Mutations in a minibinder against a DUF5678 domain-containing protein

The 89-residue binder covered a surface of β-strands, adjoining loops and part of a helix on its target, a DUF5678 domain-containing protein from Cyanobacteriota. All structures and binding outcomes described here were computed, not measured.

Target sequence: MSKLMTFEEMKQLYPGEWLLIAYKNLDEQMQVIDGEVLAHSADQSDIYEVLSSIPEQPLAIEYVGKFTLVKSISRTC

Starting binder sequence: HLPGIEPPEVTINPKGSVTLIVNLTDDKGKKYTIFRVIPIGHKIKDASVEWKVEGNELKVFIRVRYYDDNGKERVKDLTDVVKLDVKKQ

Binder strand 3 paired with the target backbone at L59 and I61, and binder strand 6 did so at target F67, L69 and K71. Several binder side chains gathered around target M30, and others met target E56. Each round mutated the working design, meaning the best binder up to that point.

Round 1. S17I with D85K was predicted to impair binding. Binder S17 had hydrogen-bonded to target E56, which an isoleucine side chain cannot do, and the D85 backbone had paired with target F67 and L69. The variant could not be placed reliably on the target, leaving the cause uncertain, and the starting design was retained.

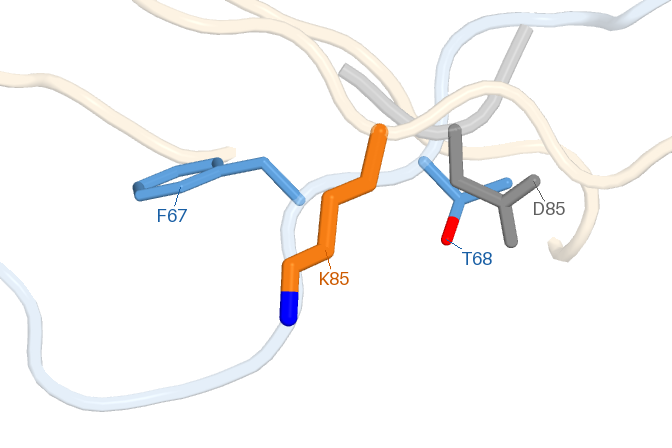
Binder D85K beside target F67 and T68, with the old side chain gray, the new one orange and target residues blue. Here and below, any dashes link polar atoms that lie close in one sampled model; the discussion ignores those that don't recur across predictions.

Round 2. I5F and K15H together were predicted to impair binding and were dropped. Binder I5 had rested against target L69, while K15 had contacted target E56 through packing and a backbone hydrogen bond. No dependable model of the complex emerged to show which replacement mattered.

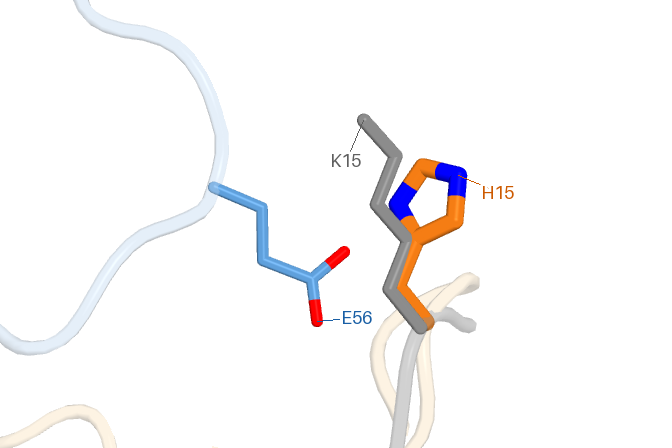
Binder K15H with target E56.

Round 3. D80W was predicted to improve binding greatly. The strand 6 aspartate had touched target M30 and hydrogen-bonded to target Q31. Tryptophan gave up that bond but stayed against the methionine, which gained contact with binder L20 while losing its packing with binder R36. A broad aromatic ring probably suited this nonpolar side chain better than a carboxylate did. The variant became the working design.

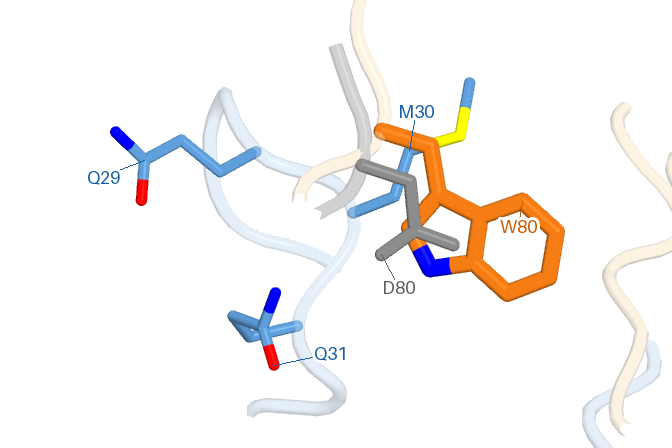
Binder D80W with target Q29, M30 and Q31.

Round 4. R36W plus D85H was predicted to impair binding severely and was not kept. On strand 3, R36 had formed a salt bridge with target E62 and a hydrogen bond to the target M30 backbone. Tryptophan lost both, although its packing extended to target L26, M30, Q31 and V32. Binder H85 kept its backbone pairing, while binder K15 let go of target E56. Wider packing apparently could not replace the polar interactions, though neither mutation was tested alone.

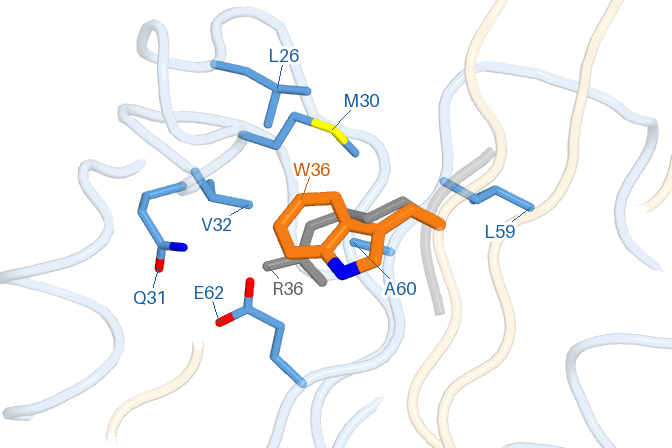
Binder R36W with target L26, M30, Q31, V32, L59, A60 and E62.

Round 5. I34R with K88Y left predicted binding about the same. Binder position 34, on strand 3, exchanged packing against target W18 for a salt bridge with target E62, and Y88 settled against target K71, which the lysine had only grazed. The new contacts brought no evident net benefit, and the working design stood.

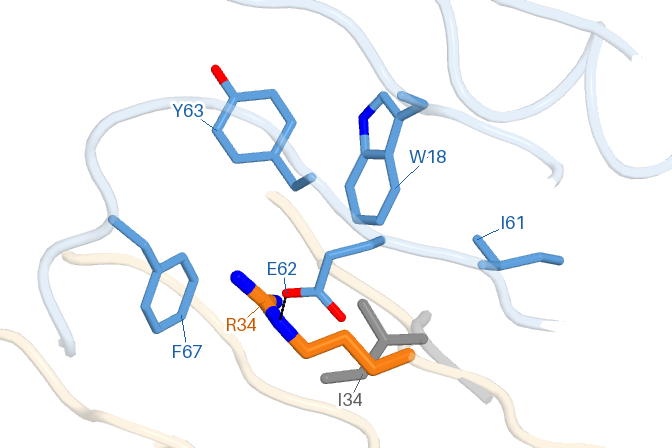
Binder I34R with target W18, I61, E62, Y63 and F67.

Round 6. L24M and I38Y made little difference to predicted binding and were set aside. On strand 2, methionine met target F67 and L69 as leucine had. Binder Y38 reached target L26 as well as M30, but binder L78 lost touch with that methionine, possibly offsetting the gain.

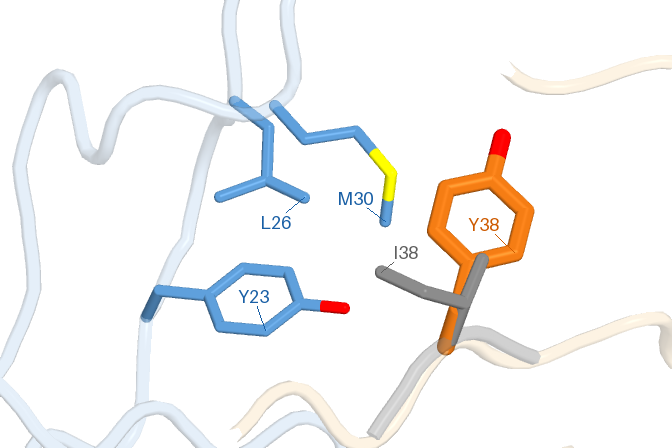
Binder I38Y with target Y23, L26 and M30.

Round 7. L24I combined with R36T was predicted to impair binding greatly and was discarded. Binder I24 kept target F67 but lost L69. Binder T36 lay against target Y23, without the arginine's bonds to target E62 and M30. Together with round 4, this suggested a need for a long, positively charged side chain at position 36, although the second mutations may have contributed.

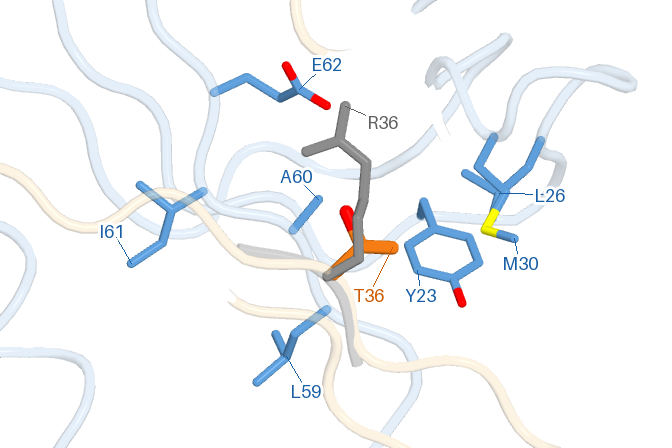
Binder R36T with target Y23, L26, M30, L59, A60, I61 and E62.

Round 8. W80S with V81A was predicted to impair binding sharply. Serine still touched target M30 and hydrogen-bonded to the target Q29 backbone, but alanine lost the valine's packing and backbone pairing with Q29. Binder L20 also parted from target M30. The smaller side chains probably covered this target loop less well, and the working design kept W80 and V81.

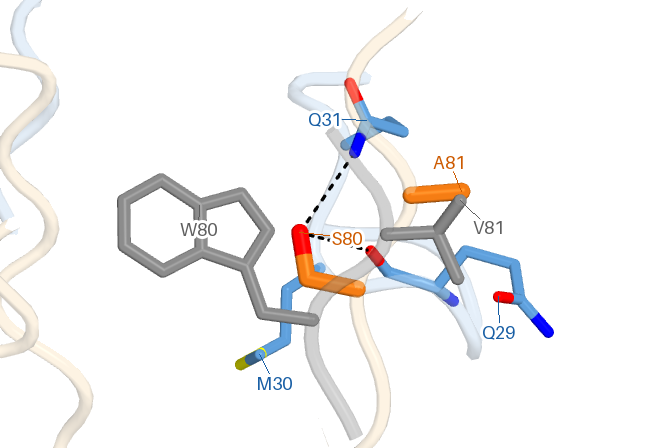
Binder W80S and V81A with target Q29, M30 and Q31.

Round 9. I34F was predicted to leave binding essentially unchanged and was not adopted. The ring kept the isoleucine's contact with target W18 and added target E62, Y63 and F67. Elsewhere, packing was lost between binder D27 and target T68 and between binder F35 and target L59, perhaps cancelling any benefit.

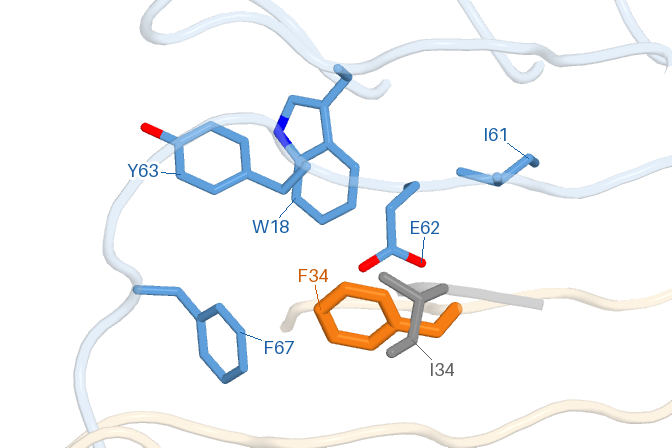
Binder I34F with target W18, I61, E62, Y63 and F67.

Round 10. L2F was predicted to impair binding greatly and was rejected in this round. The leucine, in the binder's N-terminal loop, had leaned on target K71. The variant had no reliable placement on the target, so contacts could not explain the loss.

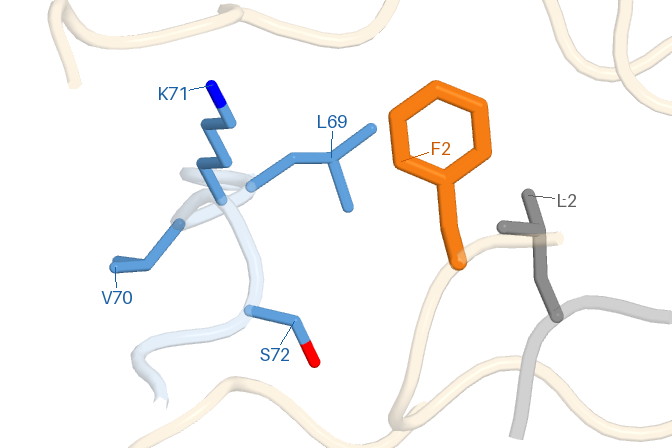
Binder L2F with target L69, V70, K71 and S72.

Round 11. After F35W and V86D, predicted binding stayed level, and neither was kept. On strand 3, tryptophan preserved the backbone pairing with target I61 and the packing with target L51 and I61, while trading target L59 and A60 for Y48. Binder D86 lost the valine's contact with target K71, which therefore appeared dispensable in this combination.

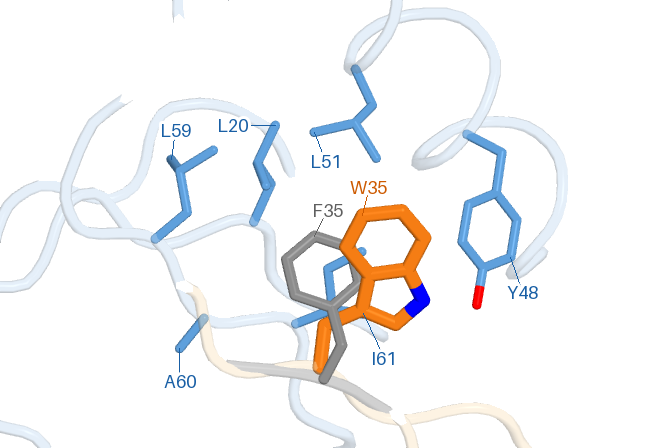
Binder F35W with target L20, Y48, L51, L59, A60 and I61.

Round 12. T33S with F35I was predicted to impair binding severely. Binder T33 had lain against target Y48 and made backbone hydrogen bonds to target Q44 and Y48, while F35 had sat among target L51, L59, A60 and I61. The binder shifted, and neither new residue held a stable contact. The pair may have loosened the anchoring of strand 3, and it was dropped.

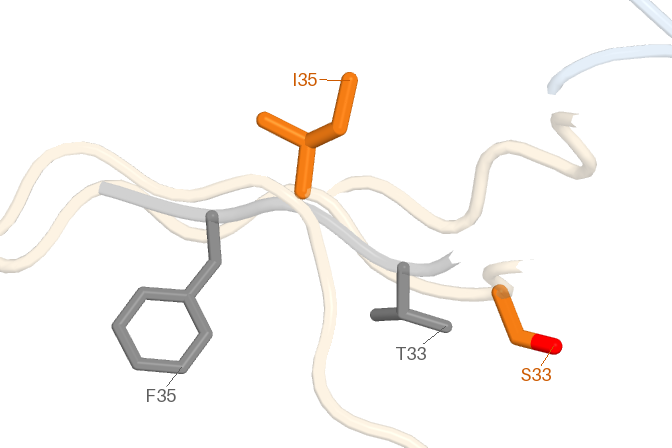
Binder T33S and F35I, with the earlier binder superimposed on the new pose and no target residue near enough to draw.

Round 13. P14H had no appreciable effect on predicted binding. Proline and histidine alike only brushed target E56 from a binder loop, consistent with a peripheral position. Proline stayed.

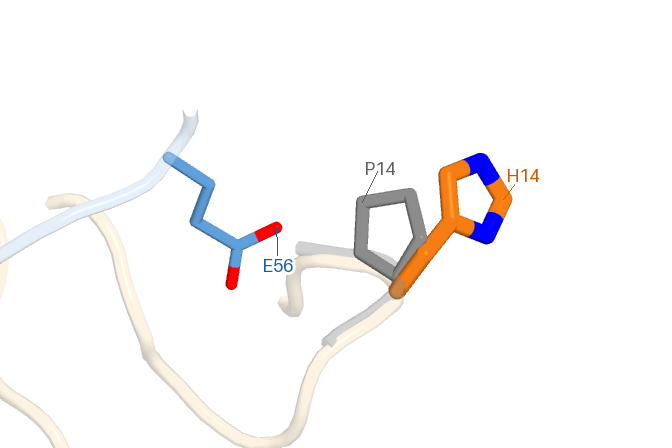
Binder P14H with target E56.

Round 14. V37I was predicted to be neutral for binding and was not carried forward. Both residues lay against target Q57 and L59 and used their backbone to bond with target Y23 and L59. The extra carbon apparently added little to this largely main-chain interaction.

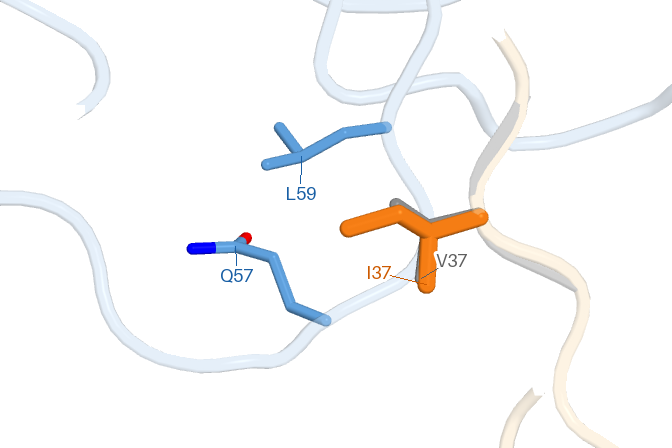
Binder V37I with target Q57 and L59.

Round 15. I38F with D85N left predicted binding much as before, so the working design stood. Like tyrosine in round 6, binder F38 added target L26 while binder L78 lost target M30. Binder N85 kept the hydrogen bond to target T68 and the backbone pairing with target L69, but no longer paired with target F67.

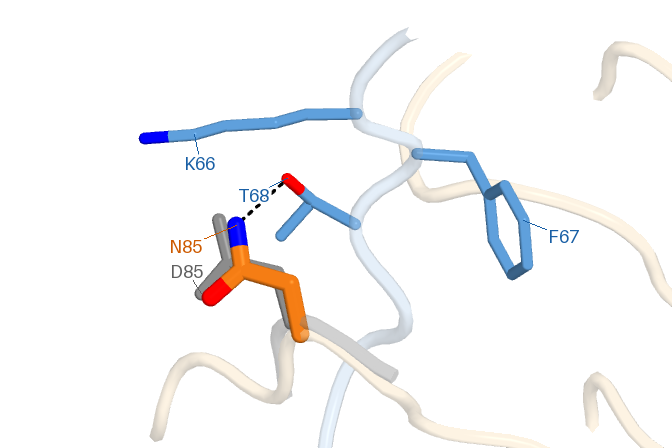
Binder D85N with target K66, F67 and T68.

Round 16. L84V scarcely altered predicted binding and was not retained. The shorter strand 6 side chain still reached target L69, which suggested that either aliphatic residue could supply this nonpolar contact.

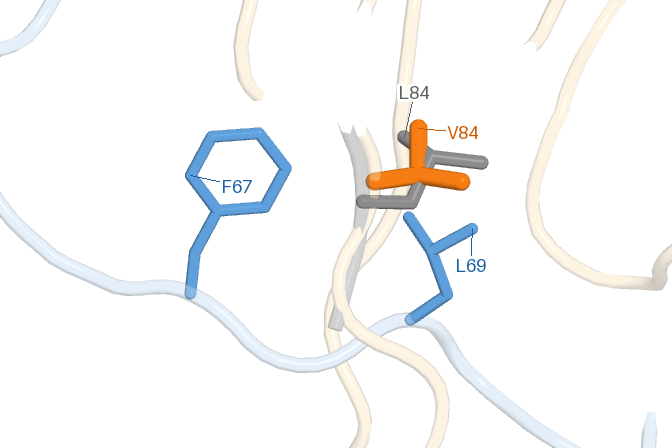
Binder L84V with target F67 and L69.

Round 17. F35I with K88L was predicted to improve binding, and both entered the working design. Binder I35 kept its packing and backbone pairing with target I61, and met target Y48 in place of L51, L59 and A60. Binder L88 lightly touched target I73 and R75 as well as K71. These contacts did not reveal which mutation helped. Since isoleucine was accommodated here with binder T33 intact, the loss in round 12 may have involved T33S or that particular pairing.

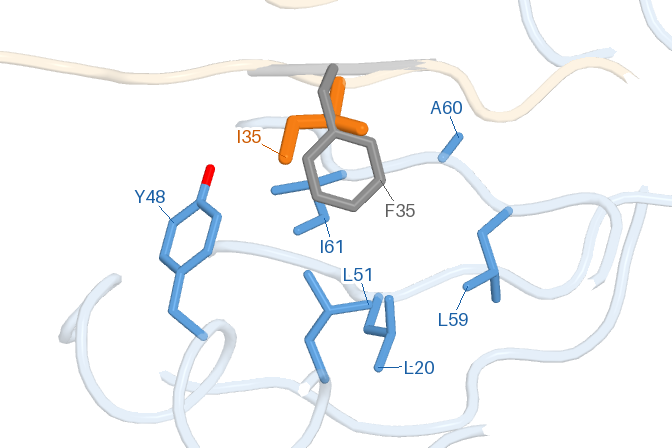
Binder F35I with target L20, Y48, L51, L59, A60 and I61.

Round 18. L2F and L84F together were predicted to improve binding and were kept. Binder F2 extended its packing from target K71 to V70, and F84 from target L69 to F67. Backbone pairing also formed between binder H1 and target S72 and between binder D85 and target F67. The rings plausibly covered this target strand more fully. L2F alone had fared very poorly in round 10, so its effect seemed to depend on L84F, the round 17 mutations, or both.

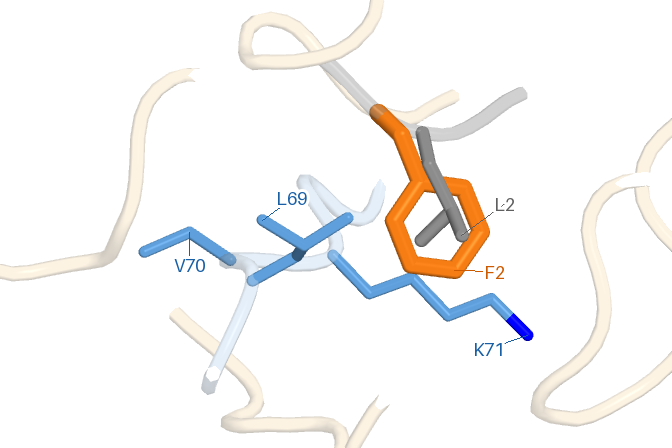
Binder L2F with target L69, V70 and K71.

The best design overall carried L2F, F35I, D80W, L84F and K88L. Its interface was modelled with confidence, and it was predicted to bind far better than the starting design.

Final binder sequence: HFPGIEPPEVTINPKGSVTLIVNLTDDKGKKYTIIRVIPIGHKIKDASVEWKVEGNELKVFIRVRYYDDNGKERVKDLTWVVKFDVKLQ

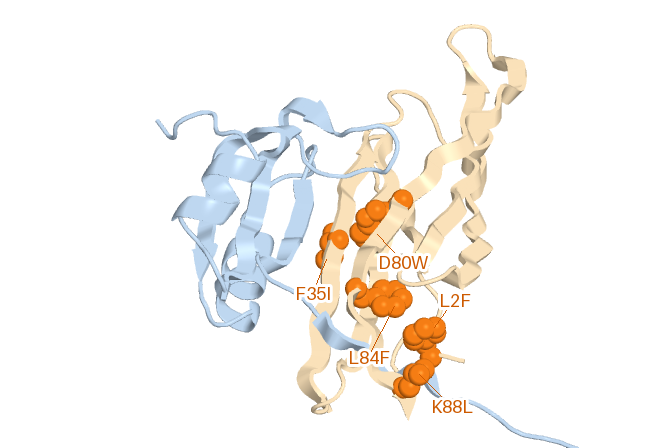
The whole final complex, with the target pale blue, the binder pale orange and side chains that differ from the start as orange spheres.

The predictions favored a binder that paired strand 3 with target L59 and I61 and strand 6 with target F67, L69 and K71, while covering target M30 with nonpolar side chains. Tryptophan at binder position 80 was the only mutation to improve predicted binding on its own. Paired mutations pointed, less directly, to keeping arginine at 36 opposite target E62, threonine at 33 against target Y48 and valine at 81 against target Q29. Binder position 35 suited hydrophobic side chains, with isoleucine favored alongside leucine at 88, and phenylalanines at 2 and 84 were favored together.

The predictions argued against shrinking binder positions 80 and 81 together, or 33 and 35 together, against removing the arginine at 36, and against introducing L2F alone. The pairs S17I with D85K and I5F with K15H, each altering a residue facing target E56, were also disfavored. Larger rings at binder positions 34 and 38 reached more of the target but brought no predicted gain in binding.